Biochemist: The target is an archaeal PPC domain-containing protein: MTAAELDLGRNFVIRAEHDSDIIQYIIKFAEDNEIEIGTFMAIGALKNAKLGFYNQKEHEYQEMEIASPHEIASCLGNISLKDKKPFVHAHAVLADESGETRAGHLIGGTVFAAEIHLRELKGPKLERKHDDVTDLSLWKME

The starting nanobody, numbered sequentially, is: QVQLQESGGGLVQAGGSLRLSCAASGSTYIFEEMGWYRQAPGKQREFVAISRGGFTYYAGSVKGRFTISRDNAKNTVYLQMNSLEPEDTAVYYCNVEFGLVEYWGQGTQVTVSA

Backbone model:
């Protein structure tokens, strides 16, 4: 089975705290509000960030440092469980002052300003487990 | 390949202290999350403490007694355990994460005698 049916839970609009890490902020929000499953989108600006690219041949991440202010042109993510705690998986498209973009797995980034819409989902727990084919922690679908 | 080396476990009397360390090697990047979990005999593995993006988080049962810290230059995480109680007896595991990849240590035994 490759899909799970879930119900709608609460909806949140969130203004992330200036100088917080955007990923840590969402994790903390999920912990504090007992959110186990969700989706979110974010827009705004980061002072700096770190993106990841997964090398599919070597099964290793390559990181990209974003050392200057960037616009969050898009950030899409989900919340699930890993080892019984909230886990955030997000990708972002970040634009510099000229509009040139960099994109990938959002490891983290320092918030200048960020506005987040988070939709909680309800249902059976959605847990991440090691996947032997990819070596990634993916949703266990059963 | 990434390898985790745990150290600092052992036998200690109640009220005593231990300092665990876990060094990660074989990575070209600093792990975003580094932390400690423990498993007592007959129980499920439970969260102890994590350091993530400059923030620290603790299980309620250890808050105020345990302190997590890290040295990014050495890609190493530490757990200072003070005021140890017999209930802290467990195998302590190091865990590190970057993106959707994680690694676990082999564990180090901590035994707290009355």
């Amino acid at each position: 089975m490759t899909a799970a049916e879930l119900d709608l839970g609460r909806n949140f609009v969130i203004r992330a705290e200036h100088d917080s890490d955007i990923i840590q902020y969402i994790i903390k929000f999920a912990e504090d509000n007992e959110i186990e499953i969700g989706t979110f989108m974010a827009i705004g600006a980061l002072k700096n960030a770190k993106l990841g690219f997964y090398n599919q041949k070597e099964h290793e991440y390559q990181e990209m440092e974003i050392a200057s202010p960037h616009e969050i042109a898009s950030c899409l993510g989900n919340i699930s469980l890993k080892d019984k705690k909230p886990f955030v998986h997000a990708h972002a498209v970040l634009a510099d002052e000229s509009g040139e973009t960099r994109a990938g797995h959002l490891i983290g980034g320092t918030v200048f300003a960020a506005e987040i819409h988070l939709r909680e989902l309800k249902g059976p727990k959605l847990e991440r487990k090691h996947d032997d084919v990819t070596d990634l922690s993916l949703w266990k679908m059963e | 390949q990434v390898q985790l080396q745990e150290s600092g476990g052992g036998l200690v009397q109640a009220g005593g202290s231990l300092r665990l360390s876990c060094a990660a090697s074989g990575s070209t990047y600093i792990f975003e999350e580094m932390g400690w979990y423990r498993q007592a005999p007959g129980k499920q593995r439970e969260f102890v403490a994590i350091s993530r993006g400059g923030f620290t988080y603790y299980a309620g049962s250890v808050k105020g007694r345990f302190t997590i810290s890290r040295d990014n230059a050495k890609n190493t995480v530490y757990l200072q355990m003070n005021s140890l109680e017999p209930e802290d007896t467990a195998v302590y595991y190091c865990n590190v994460e970057f993106g959707l990849v994680e690694y676990w240590g082999q564990g180090t035994q901590v035994t707290v005698s009355a």

Structural biologist: All structures and binding outcomes here are computed predictions, not experimental measurements.

Biochemist: Is V101R worth synthesizing for tighter binding?

Structural biologist: Yes, predicted binding improves, making it the running best. In CDR3, valine lies against the target's Y54 and Y61. Arginine keeps those contacts, and its longer, charged side chain adds a salt bridge to target D135, alongside a hydrogen bond to the H59 backbone.

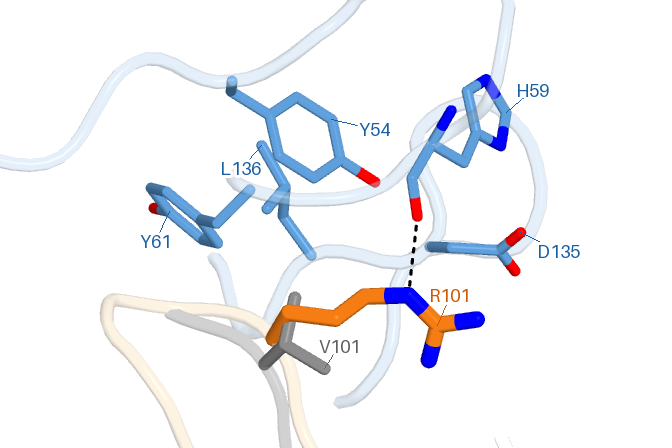
V101R near target Y54, Y61 and D135, with the old side chain gray, the new one orange and target residues blue. The close-ups each come from a single predicted structure, whose polar contacts are dashed; only those that persist from model to model count as bonds in the text.

Biochemist: Would dropping Y29L/E33S/F55K/E97G mean missing a better binder?

Structural biologist: No, predicted binding is about the same, so the running best stays. In CDR1, leucine meets target Y61 and E63 as tyrosine does. Binder positions 33 and 55 contribute little contact either way. Glycine 97 gives up a salt bridge to target K82, suggesting that pairing is dispensable.

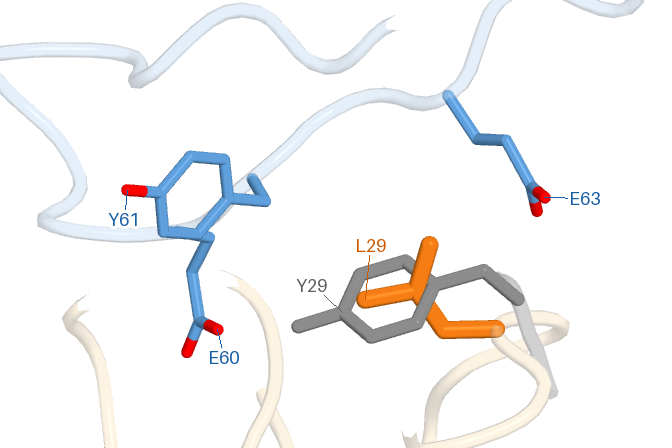
Y29L beside target Y61 and E63.

Biochemist: Does R101F hurt binding?

Structural biologist: Yes, badly, in the prediction. No reliable bound arrangement emerges, so there are no new contacts to inspect. Phenylalanine cannot reproduce arginine's salt bridge to target D135, but neither can valine, so the rigid ring may also fit poorly.

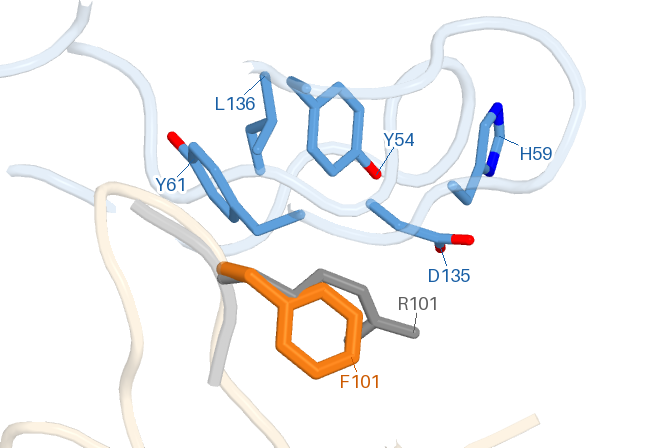
R101F near target Y54, Y61 and D135.

Biochemist: Tighter or looser after F98Y?

Structural biologist: Tighter, by prediction, and we carry it forward. This CDR3 ring still rests against target Y61, E63 and I107, while the added hydroxyl hydrogen-bonds to E63. That bond probably explains the gain.

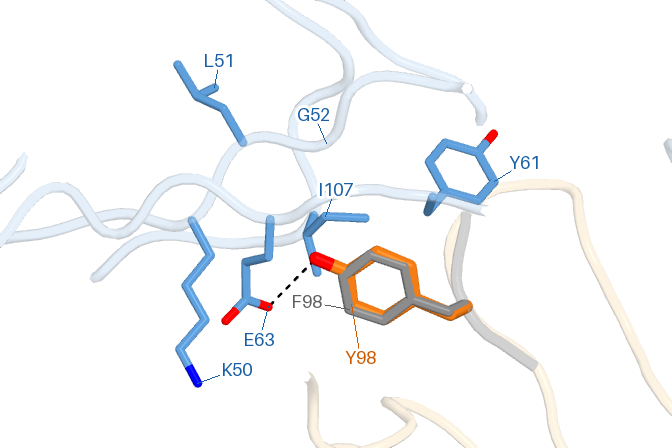
F98Y among target Y61, E63 and I107.

Biochemist: Does G54E undermine what the running best does well?

Structural biologist: No, it is predicted to keep pace, without replacing it. Neither glycine nor glutamate at this CDR2 position makes lasting contact with the target.

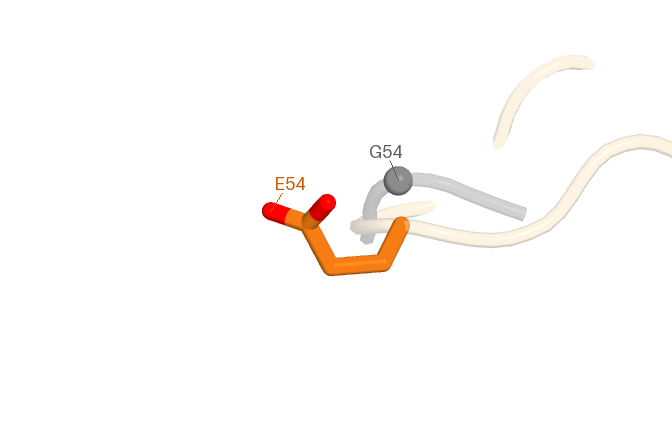
G54E, with no target residue close enough to draw.

Biochemist: Judge Y29I/Y57F/Y98N/Y103R: does binding drop?

Structural biologist: Yes, predicted binding drops. Isoleucine 29 loses target Y61 and E63. Asparagine 98 still hydrogen-bonds to E63 but no longer reaches I107. Phenylalanine 57 settles against target E31, and arginine 103 turns a hydrogen bond with target E60 into a salt bridge. The lost packing may outweigh these gains.

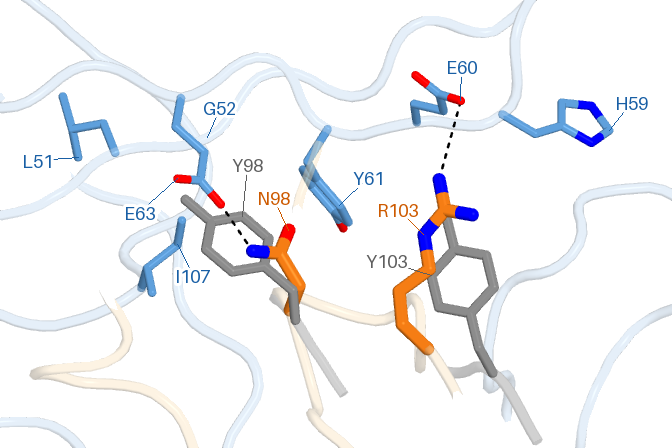
Y98N and Y103R near target E60, Y61, E63 and I107.

Biochemist: Is G54T/E97P/Y98F/E102D worth making?

Structural biologist: No, it probably binds far worse. Phenylalanine 98 loses the hydrogen bond to target E63, and proline 97 loses a salt bridge to target K82 while possibly straining CDR3. Aspartate 102 keeps its own bridge to K82, and threonine 54 stays out of contact. No single culprit is isolated.

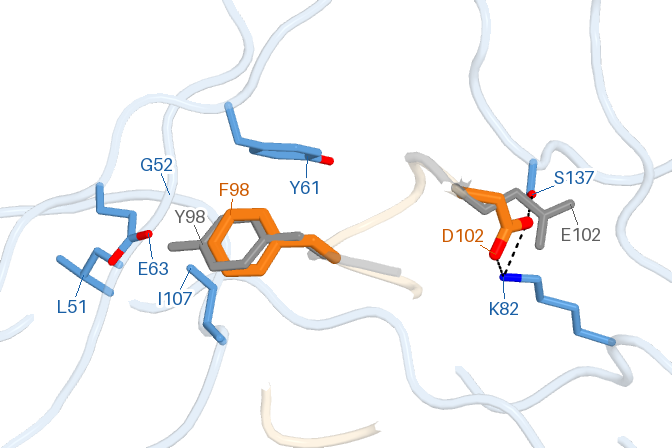
Y98F and E102D near target E63, K82 and S137.

Biochemist: Would I miss a better binder by skipping Y29L/I50V/G99Y?

Structural biologist: No, predicted binding declines sharply. Leucine 29 retains only target E63, and the shorter valine 50 withdraws from target K85. Tyrosine 99 gains contacts with target Y61, H89 and H105, where glycine only brushes the surface. Those gains don't explain the decline; perhaps CDR3 needs glycine's small size or flexibility.

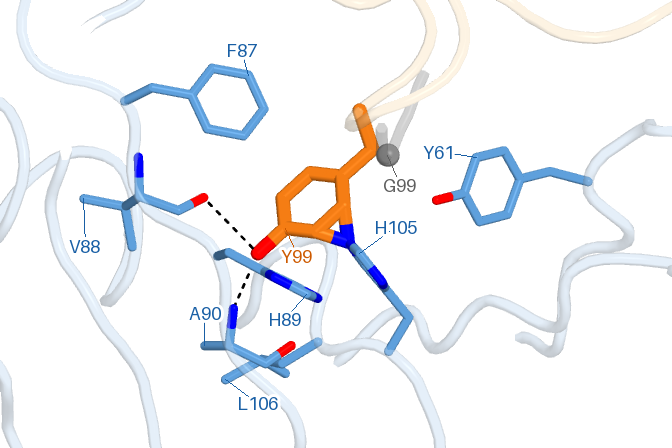
G99Y among target Y61, H89 and H105.

Biochemist: Does E32P/E33D/F55I hurt binding?

Structural biologist: No, it is predicted to help and becomes the running best. Isoleucine 55 in CDR2 nestles against I27, K28 and E31 on a target helix, where phenylalanine has no lasting contact. Proline 32 eases away from target I107, and aspartate 33 remains uninvolved. The helix packing is a plausible cause, though the mutations arrive together.

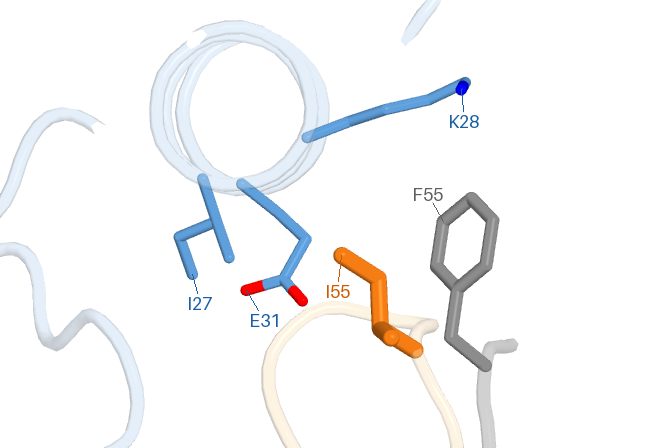
F55I beside target I27, K28 and E31, with the old binder overlaid on the new pose.

Biochemist: Tighter or looser with Y98N alone?

Structural biologist: Much looser, in the model. Asparagine keeps target Y61 but loses E63 and I107, and the binder's L100 slips off target H105. A small polar group apparently cannot replace the ring.

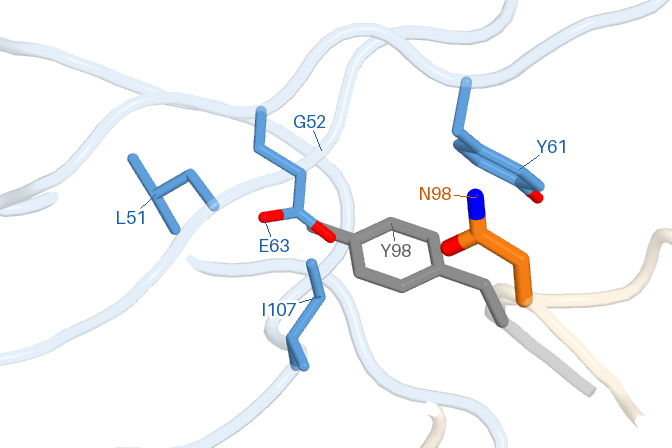
Y98N among target Y61, E63 and I107.

Biochemist: Does R52V/Y98F/G99L undermine the running best?

Structural biologist: Yes, severely, by prediction. Valine 52 abandons arginine's contacts with target K82, D83 and F87, and phenylalanine 98 forfeits the hydrogen bond to target E63. Leucine 99 adds packing on target Y61, H105 and I107, but the binder's I55 loses target I27 and K28. Any of these mutations could contribute.

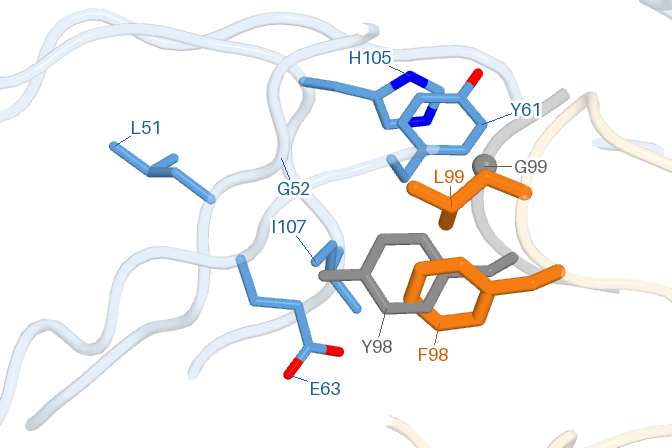
Y98F and G99L near target Y61, E63, H105 and I107.

Biochemist: Judge Y29L/G54E/Y57F/E97G: does binding fall?

Structural biologist: No, predicted binding climbs, giving a new running best. Without its hydroxyl, residue 57 in CDR2 trades a hydrogen bond to target E31 for broader packing, adding I27 and P86 to E31 and K85. Residue 54 gains a backbone hydrogen bond to target Q24, leucine 29 preserves its contacts, and glycine 97 gives up target K82. Y57F is a tempting explanation, but it isn't tested alone.

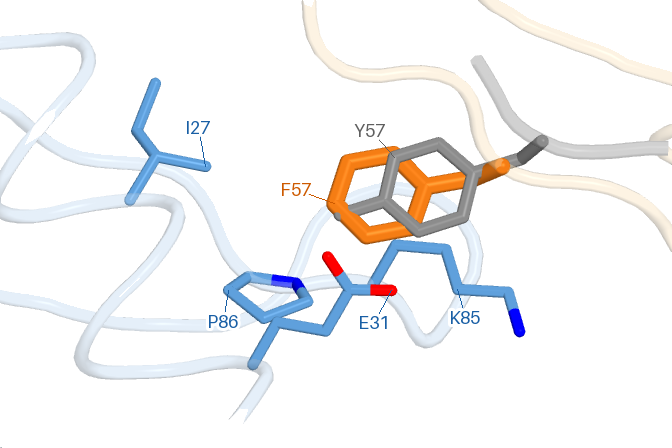
Y57F among target I27, E31, K85 and P86.

Biochemist: Is L29V/G53A/E54K/F57L worth synthesizing?

Structural biologist: No, it is expected to bind far worse. Valine 29 hardly reaches target Y61 and E63, and leucine 57 only grazes target E31 and K85, losing I27 and P86. Alanine 53 meets target Q24, but lysine 54 loses the backbone bond there. The smaller side chains at 29 and 57 probably leave gaps.

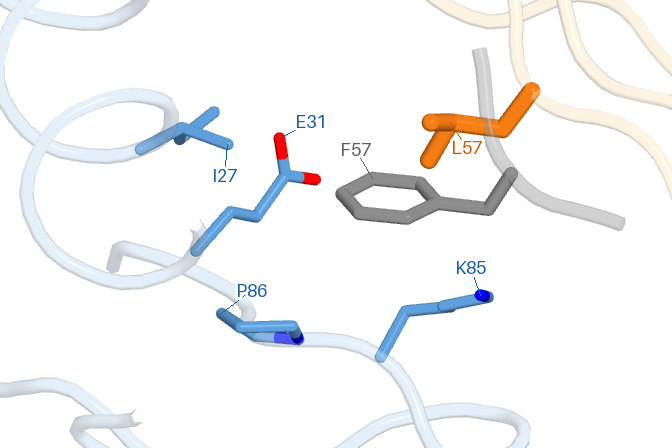
F57L among target I27, E31, K85 and P86.

Biochemist: If I drop G99L/L100V/R101S/E102S, do I miss a better binder?

Structural biologist: No, predicted binding falls steeply. Valine 100 keeps its backbone pairing with target S137 but loses Y61 and H105. Serine 101 retains only target Y61, and serine 102 cannot form the salt bridge to K82. Leucine 99 adds packing, evidently without compensating for the shortened CDR3 side chains.

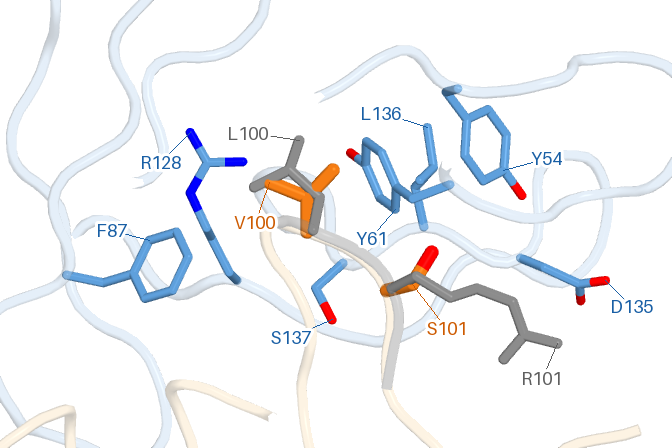
L100V and R101S near target Y54, Y61, F87 and D135.

Biochemist: Does Y103F hurt binding?

Structural biologist: No, predicted binding is essentially unchanged, and we keep tyrosine. Phenylalanine at this end of CDR3 loses both the hydrogen bond and the packing with target E60, so that contact seems to matter little.

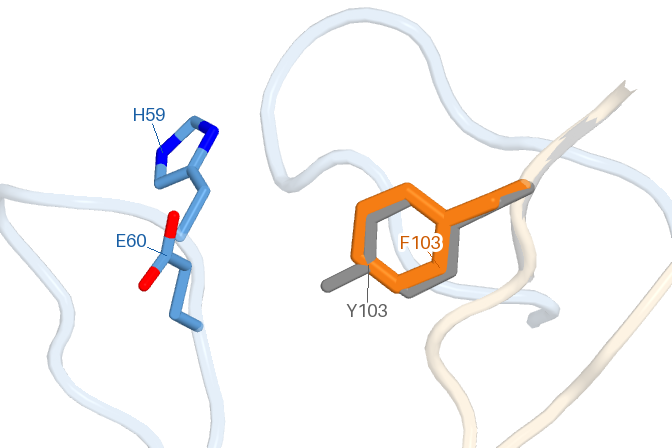
Y103F beside target H59 and E60.

Biochemist: Tighter or looser after R52M?

Structural biologist: Neither, in the prediction, so arginine stays. In CDR2 it hydrogen-bonds to the backbone of target K82, K85 and P86, whereas methionine only skims nearby residues. Removing a positive charge near K82 may offset the lost bonds.

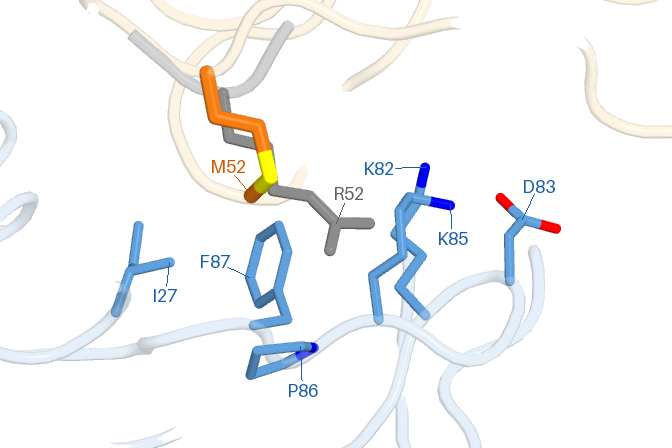
R52M near target K82, K85, P86 and F87.

Biochemist: Which design comes out best overall?

Structural biologist: The one combining V101R, F98Y, E32P/E33D/F55I and Y29L/G54E/Y57F/E97G. It is predicted to bind far better than the start, with a confidently modelled interface: QVQLQESGGGLVQAGGSLRLSCAASGSTLIFPDMGWYRQAPGKQREFVAISRGEITFYAGSVKGRFTISRDNAKNTVYLQMNSLEPEDTAVYYCNVGYGLREYWGQGTQVTVSA

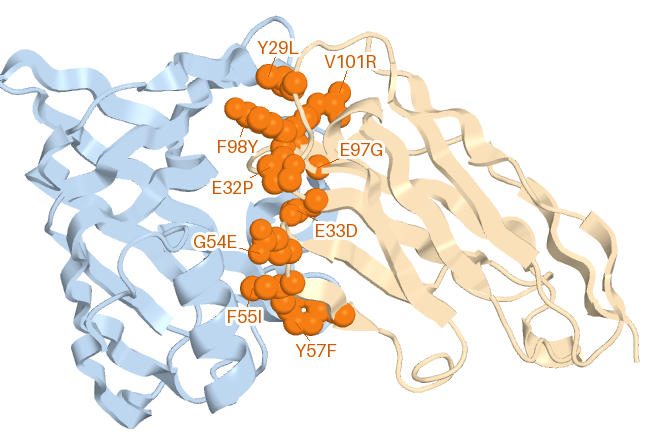
The final complex, with the target pale blue, the binder pale orange and side chains differing from the start as orange spheres.

Biochemist: What does this target want from a binder?

Structural biologist: The predictions favor a CDR3 anchored on the target's strands. Tyrosine 98 supplies a ring for target Y61 and I107 and a hydroxyl for E63. Arginine 101 stretches past target Y54 and Y61 toward D135 and the H59 backbone. Single mutations support both choices. Combined mutants suggest keeping glycine at 99, leucine at 100 against target F87, H89, H105 and L136, and an acidic residue at 102 for target K82.

Outside CDR3, they favor isoleucine 55 and phenylalanine 57 against the target helix around I27, and leucine or tyrosine at 29 against target Y61 and E63, though none is tested alone. The polar side-chain contacts of binder positions 52, 97 and 103 look more negotiable.

The predictions argue against asparagine at 98 and phenylalanine at 101 and, less certainly, against bulk at 99, proline at 97, valine or isoleucine at 29, and smaller side chains at 57 and 100.